# Nanobody substitutions against a Giovannonibacteria ATPase-family protein

The target was an ATPase/histidine kinase/DNA gyrase B/HSP90 domain protein from Candidatus Giovannonibacteria, possibly just one domain of it. The site spanned helices, strands and loops in the C-terminal half of the chain.

Target sequence: MKKILIIDDDRDFSRLLIGLLSKKYKIFAAYDGEEGLLKTNEIKPDLIILDLKMPKMNGIEFLKKIQTGNQTGELPIPILIVSNLDDTEKISEGIALGVRGYIIKSEENFLTIEQDIDRILL

Starting nanobody (VHH): QVQLQESGGGLVAAGGSLRLSCAASGNVDSIRAMGWYRQAPGKERELVASITSAGTIVYADSVKGRFTISRDNAKNTVYLAMASLKPEDTAVYYCAALAVLPGTSGKFPVPFEPYWGQGTQVTVSS

Predicted complex (target, then binder):
Amino acid sequence: MKKILIIDDDRDFSRLLIGLLSKKYKIFAAYDGEEGLLKTNEIKPDLIILDLKMPKMNGIEFLKKIQTGNQTGELPIPILIVSNLDDTEKISEGIALGVRGYIIKSEENFLTIEQDIDRILL
Amino acid sequence: QVQLQESGGGLVAAGGSLRLSCAASGNVDSIRAMGWYRQAPGKERELVASITSAGTIVYADSVKGRFTISRDNAKNTVYLAMASLKPEDTAVYYCAALAVLPGTSGKFPVPFEPYWGQGTQVTVSS
């Protein structure tokens, strides 16, 4: 069963994603970027779902650390940004840092989020 | 589908310079970012530099001020100019591209498909 780590300080959102995805995937949660980095090393997830606005270590800071030598294996762990933030500069920075997608949080996008995750993992 | 072809690697003395090239072909209009990763023996693959279609550039801290990424849109080619090379820059350098998947139904971007070149060896002698 593929493992997903959700890194998002919004606990209600993390619970929503767990409810949507737990039938198909093993889900783990972290609530800031520092916890996220530690859990990435511990769990070795197959996908990271990452929010950009978080306490202690924000999502861009997390991306920079994971993309500059904190990953395991030959290929980077795929990262999917899911965030309220629609800042075009932050979106472009995430793309430059090699993320596999950028999803704005909305009810419409949640209807297809499992499909998007399946395309990355399966 | 996108295909990537690297060139320009080789052996160079410490303090020297090299210029890597990566030419993209196939569905090049789908590309949203191109860049360079490297992998030294016994180490994980790491980002070196990346440039997006919007012009955003990122560098690893270890190469800032020494390496420059650029893009020739007419040739669908990215370059990595490497100066002041150090023995620790020795690695296989991989070109990478992120492209939008064909047939994506939504109006929002998801997901990007990564493509990798075969790699080119850079060796910096002391």

None of these binders was made or assayed, so all structures and outcomes are predictions. Residues are numbered sequentially along each chain, not by an antibody scheme. Each design was compared with the parent sequence, the best one up to that point.

## Val58Ser/Leu101Gly/Pro114Asp

The binder's Val58, in CDR2, rested on target Ala96. In CDR3, Leu101 grazed target Arg119 and Pro114 lay against target Arg100. The design scored far below the starting sequence and had no reliable pose. Each substitution removed nonpolar surface, but their effects could not be separated.

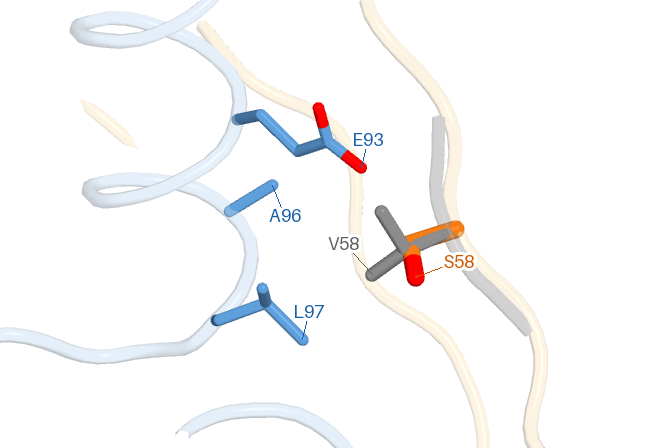
Val58Ser near target Glu93, Ala96 and Leu97, overlaid on the parent pose, with the old side chain gray, the new one orange and target residues blue. The close-ups each come from a single predicted structure, whose polar contacts are dashed; the discussion ignores those that don't recur across predictions.

## Phe112Ile

The binder's Phe112, in CDR3, packed against target Ile95, Arg100 and Gly101, and its backbone hydrogen-bonded to Arg100. Predicted binding was much weaker with isoleucine. The model could not place the binder confidently, perhaps because a short, branched side chain could not replace the broad aromatic ring.

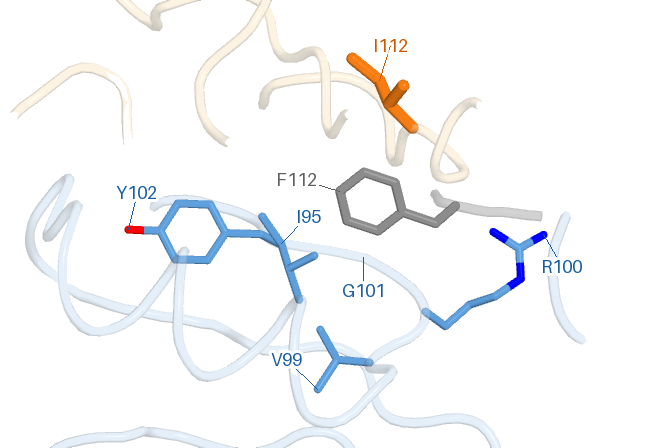
Phe112Ile with target Ile95, Arg100, Gly101 and Tyr102.

## Phe108Leu

Phe108, in the binder's CDR3, had no consistent contact with the target. The leucine design was far inferior by the score, and its position on the target was uncertain. The parent's contacts did not explain this loss.

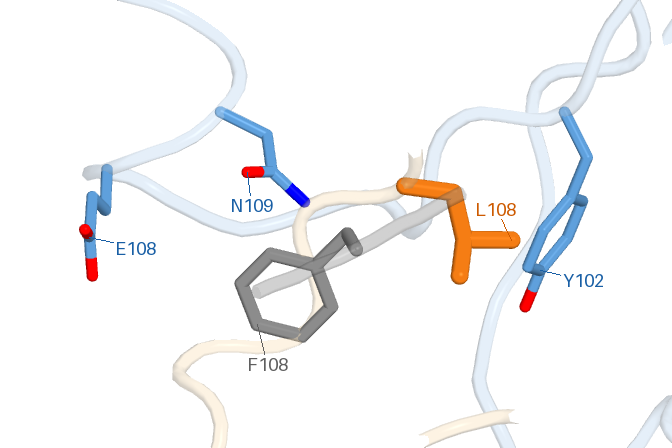
Phe108Leu with target Tyr102, Glu108 and Asn109.

## Pro111Lys

The binder's Pro111, in CDR3, sat against target Arg119 and Ile120. With lysine, the modelled interaction became much weaker and no dependable pose emerged. A positive charge was probably ill suited to a spot between an arginine and a hydrophobic side chain.

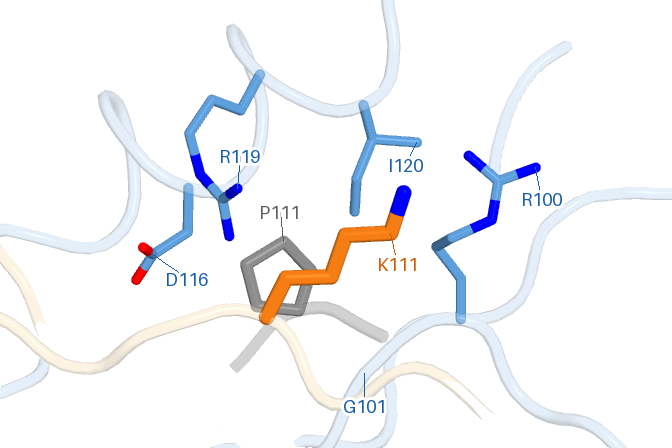
Pro111Lys with target Arg100, Asp116, Arg119 and Ile120.

## Phe108Tyr/Phe112Asn/Pro114Glu

In the parent, Phe108 lacked a steady partner, Phe112 covered target Ile95, Arg100 and Gly101, and Pro114 also met that arginine. This design was a far poorer predicted binder, without a settled pose. Losing the ring at 112 was a plausible cause, though the other substitutions may have contributed.

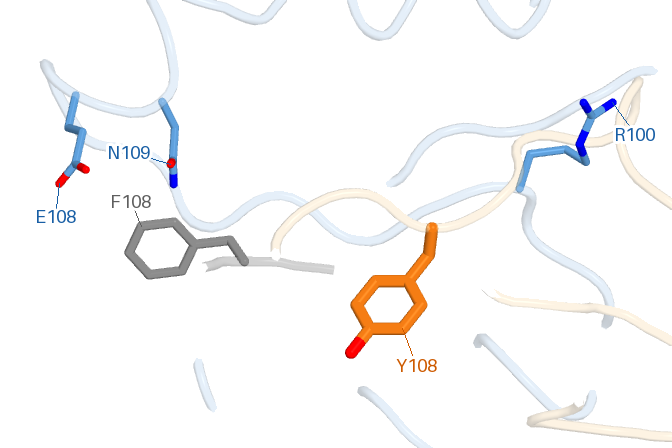
Phe108Tyr, overlaid on the parent pose, with target Arg100, Glu108 and Asn109.

## Thr56Asp

The binder's Thr56, in CDR2, touched target Ser92 and hydrogen-bonded to it. Aspartate scored far below the parent sequence, leaving the docking uncertain. Its negative charge may have been repelled by the neighboring target Glu93.

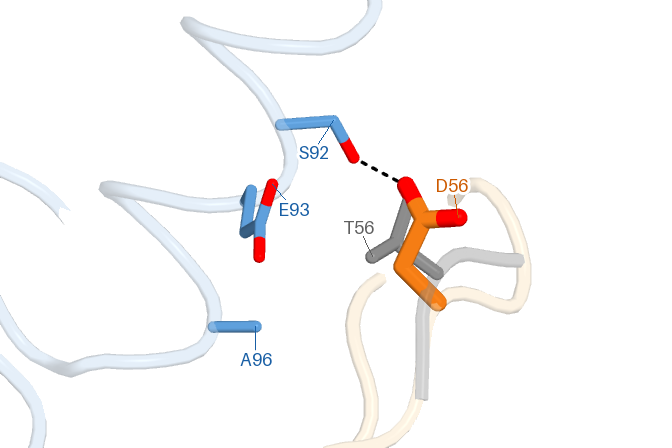
Thr56Asp with target Ser92, Glu93 and Ala96.

## Phe112Leu

This design replaced the binder's ring over target Ile95, Arg100 and Gly101 with leucine. Predicted binding was much weaker, and the model found no convincing arrangement. Leucine, like isoleucine, is hydrophobic, so hydrophobicity alone appeared insufficient here.

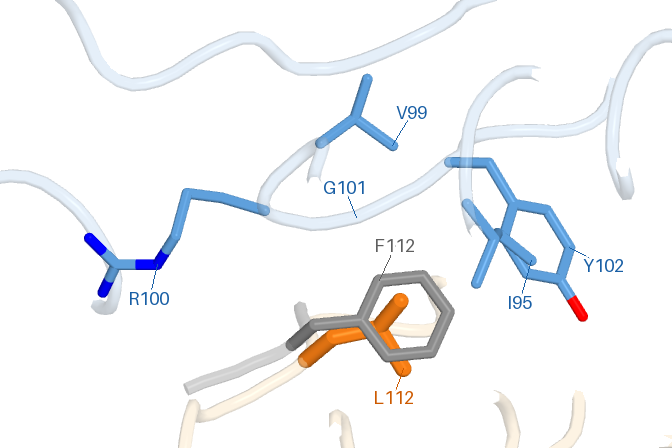
Phe112Leu with target Ile95, Arg100, Gly101 and Tyr102.

## Ser50Gly/Val110Ile/Glu113Gln

The binder's Ser50, in CDR2, hydrogen-bonded to the backbone of target Ala96. In CDR3, Val110 contacted target Ile103 and Asp116, while Glu113 formed a salt bridge with target Arg100. The modelled interaction became far weaker, with no trustworthy pose. The design removed a hydroxyl and a charge while adding bulk at 110, and any of these could have mattered.

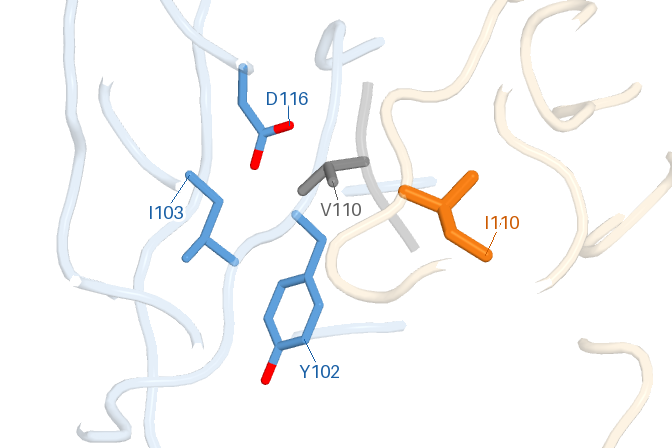
Val110Ile with target Tyr102, Ile103 and Asp116.

## Thr52Ile

The binder's Thr52, in CDR2, hydrogen-bonded to target Ser92 and leaned on Ile95 and Ala96. Isoleucine made a much poorer predicted binder that could not be positioned reliably. The larger side chain may have crowded the helix, and it had no hydroxyl to offer the serine.

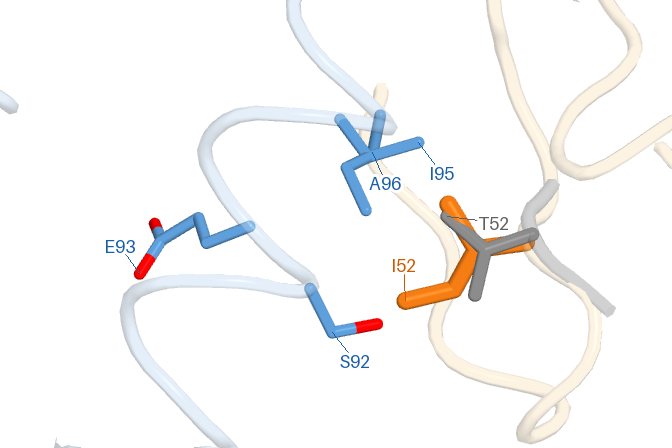
Thr52Ile, overlaid on the parent pose, with target Ser92, Glu93, Ile95 and Ala96.

## Phe112Met

Methionine replaced the binder's Phe112, which lay across target Ile95, Arg100 and Gly101. The design was far inferior by the score, with its pose unresolved. A flexible chain apparently could not stand in for the flat ring either. The starting sequence remained the parent.

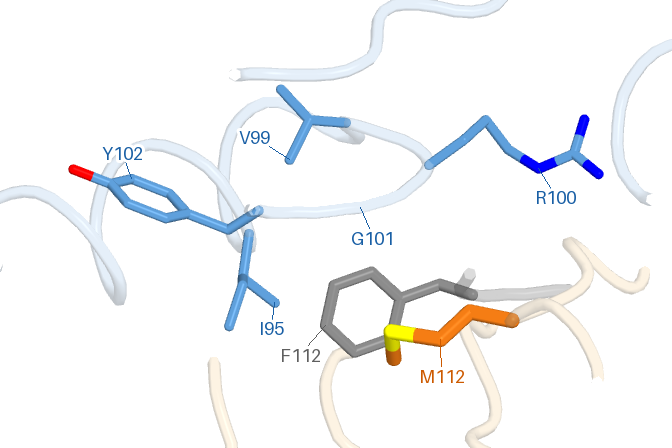
Phe112Met, overlaid on the parent pose, with target Ile95, Arg100, Gly101 and Tyr102.

## Gly106Arg

Gly106, in the binder's CDR3, made no lasting contact with the target. With arginine, predicted binding was stronger. Arg106 formed a salt bridge with target Asp116, which probably outweighed the like charge of nearby target Arg119. Elsewhere, binder Lys107 paired with target Asp86, Val58 reached target Leu97, and the Val110 backbone hydrogen-bonded to target Arg119. This design became the parent sequence.

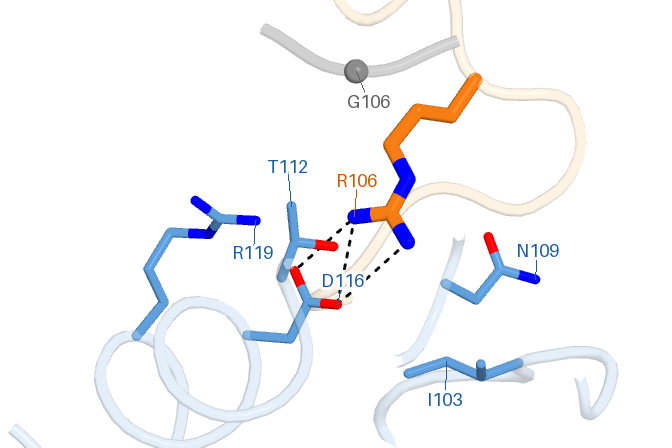
Gly106Arg, with the earlier binder overlaid on the new pose, near target Asn109, Thr112, Asp116 and Arg119.

## Leu101Met/Phe108Tyr/Pro114Lys

In the new parent, Leu101 had no steady contact, Phe108 packed against target Ile91 and Ile104, and Pro114 touched target Arg100. The design scored below the parent sequence and was set aside.

Met101 found no partner, Tyr108 added contact with target Tyr102, and Lys114 formed a salt bridge with target Glu74 in place of the packing on Arg100. The binder's framework shifted its contacts, with Trp116 leaving target Leu75 and Pro76. That lost packing may have cost more than the new contacts supplied.

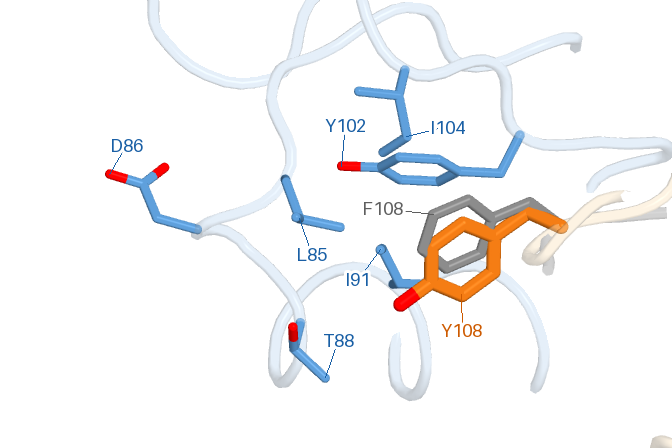
Phe108Tyr with target Leu85, Ile91, Tyr102 and Ile104.

## Pro111Leu

The binder's Pro111 still lay against target Arg119 and Ile120. The leucine design was superior by the score and was carried forward.

Leu111 packed against target Asp116 and Arg119. Binder Val110 gained a backbone hydrogen bond to the backbone of target Tyr102, and Pro109 met target Ile103. Binder Arg106 was no longer close to target Arg119, although the Lys107 salt bridge was lost. Removing proline may have let the loop settle along the target strand, with leucine avoiding the charge that lysine had brought.

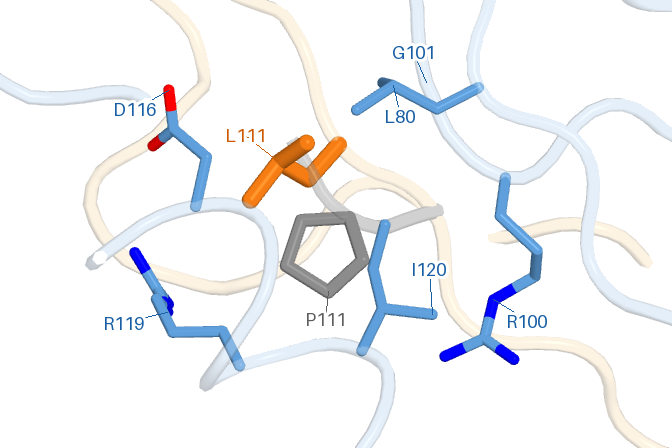
Pro111Leu with target Leu80, Asp116, Arg119 and Ile120.

## Leu101Met/Pro109Ser/Val110Thr

The binder's Leu101 brushed target Arg119, Pro109 touched target Ile103, and Val110 was bonded backbone to backbone with target Tyr102. The modelled interaction became stronger, and all three substitutions entered the parent sequence.

Met101 packed against Arg119 and Ser109 stayed on Ile103. Thr110 kept the backbone bond and added packing and a further hydrogen bond with Tyr102. Binder Phe108 gained contact with target Leu85 and a backbone bond to target Ile104, while Thr52 lost its bond to target Ser92. Fuller pairing with the strand may explain the gain, but no single substitution could be credited.

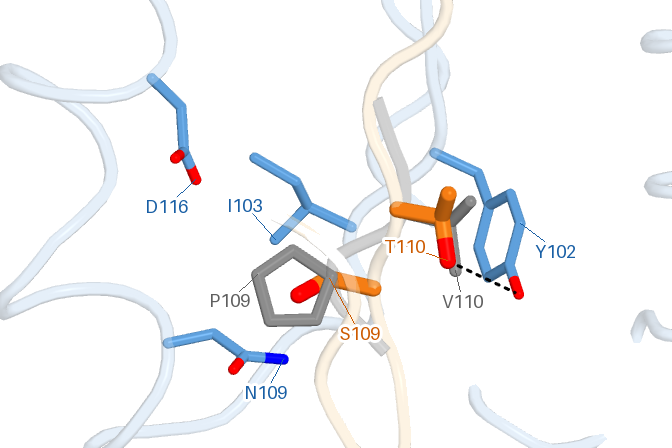
Val110Thr and Pro109Ser with target Tyr102, Ile103, Asn109 and Asp116.

## Val58Tyr

The binder's Val58 contacted target Ala96 and Leu97. With tyrosine, predicted binding was essentially unchanged. The ring touched Leu97 but not Ala96, suggesting room for bulk without any benefit from it. The parent kept valine.

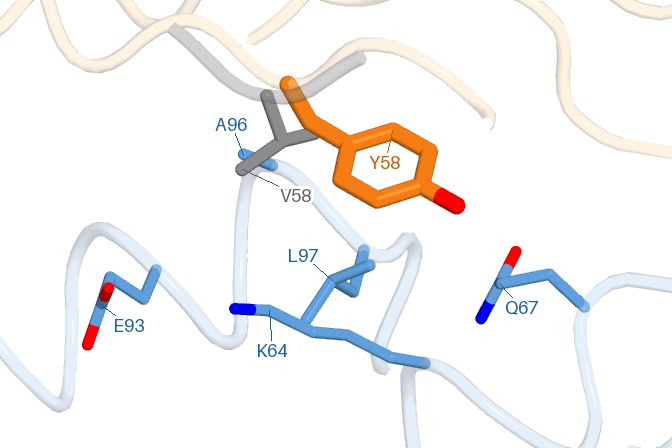
Val58Tyr with target Gln67, Glu93, Ala96 and Leu97.

## Ser50Asn/Leu98Val/Phe112Met

The binder's Ser50 bonded to the backbone of target Ala96, and Leu98, in CDR3, packed against target Ile95 and Gly98. Phe112 covered target Ile95, Arg100, Gly101 and Tyr102. The design scored far below the parent sequence.

Asn50 preserved the hydrogen bond, but Val98 only skimmed target Ile95 and Val99. Met112 kept the backbone bonds to Arg100 while losing Gly101 and Tyr102. Thinner packing was the likely cause, consistent with the earlier result for Phe112Met alone.

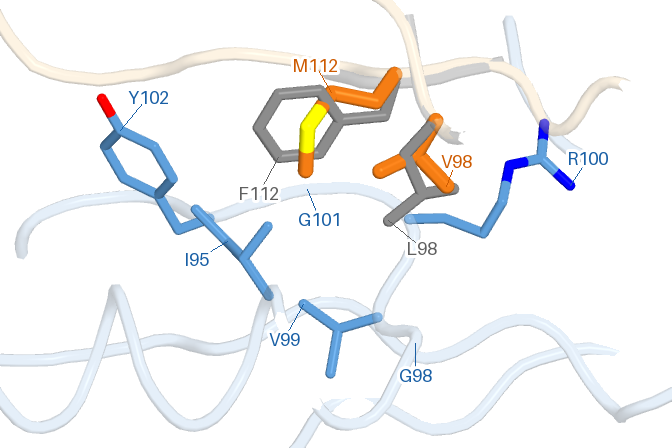
Phe112Met and Leu98Val with target Ile95, Gly98, Arg100, Gly101 and Tyr102.

## The final design

The best design carried Leu101Met/Gly106Arg/Pro109Ser/Val110Thr/Pro111Leu, all in CDR3. It was a far better predicted binder than the start, with a confidently modelled interface.

Final sequence: QVQLQESGGGLVAAGGSLRLSCAASGNVDSIRAMGWYRQAPGKERELVASITSAGTIVYADSVKGRFTISRDNAKNTVYLAMASLKPEDTAVYYCAALAVMPGTSRKFSTLFEPYWGQGTQVTVSS

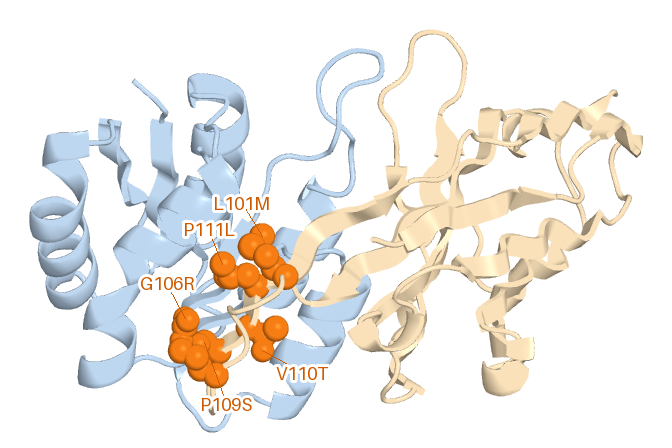
The whole final complex, with the target pale blue, the binder pale orange and side chains that differ from the start as orange spheres.

## What this target wants from a binder

The predictions favored a CDR3 lying along the target strand, with binder residues 108, 110 and 112 making backbone bonds to target Ile104, Tyr102 and Arg100, respectively. Phenylalanine at 112 had the strongest support, since every design replacing it scored far lower. Phenylalanine was also preferred at 108. Serine at 109 and threonine at 110 suited the strand, though they were tried only together and with Met101.

On the helix bearing target Asp116 and Arg119, the predictions favored arginine at binder position 106 to pair with the aspartate, and uncharged leucine at 111 to pack against both. On the helix from target Ser92 to Leu97, they favored keeping the binder's small hydroxyl side chains at 50, 52 and 56, with Leu98 alongside. Position 58 accepted valine or tyrosine.

The substitutions to avoid, by these predictions, were nonaromatic side chains at binder positions 108 and 112, lysine at 111, aspartate at 56 and isoleucine at 52. Designs with a charge at 114 also fared worse, but each contained other substitutions, so that caution is less certain.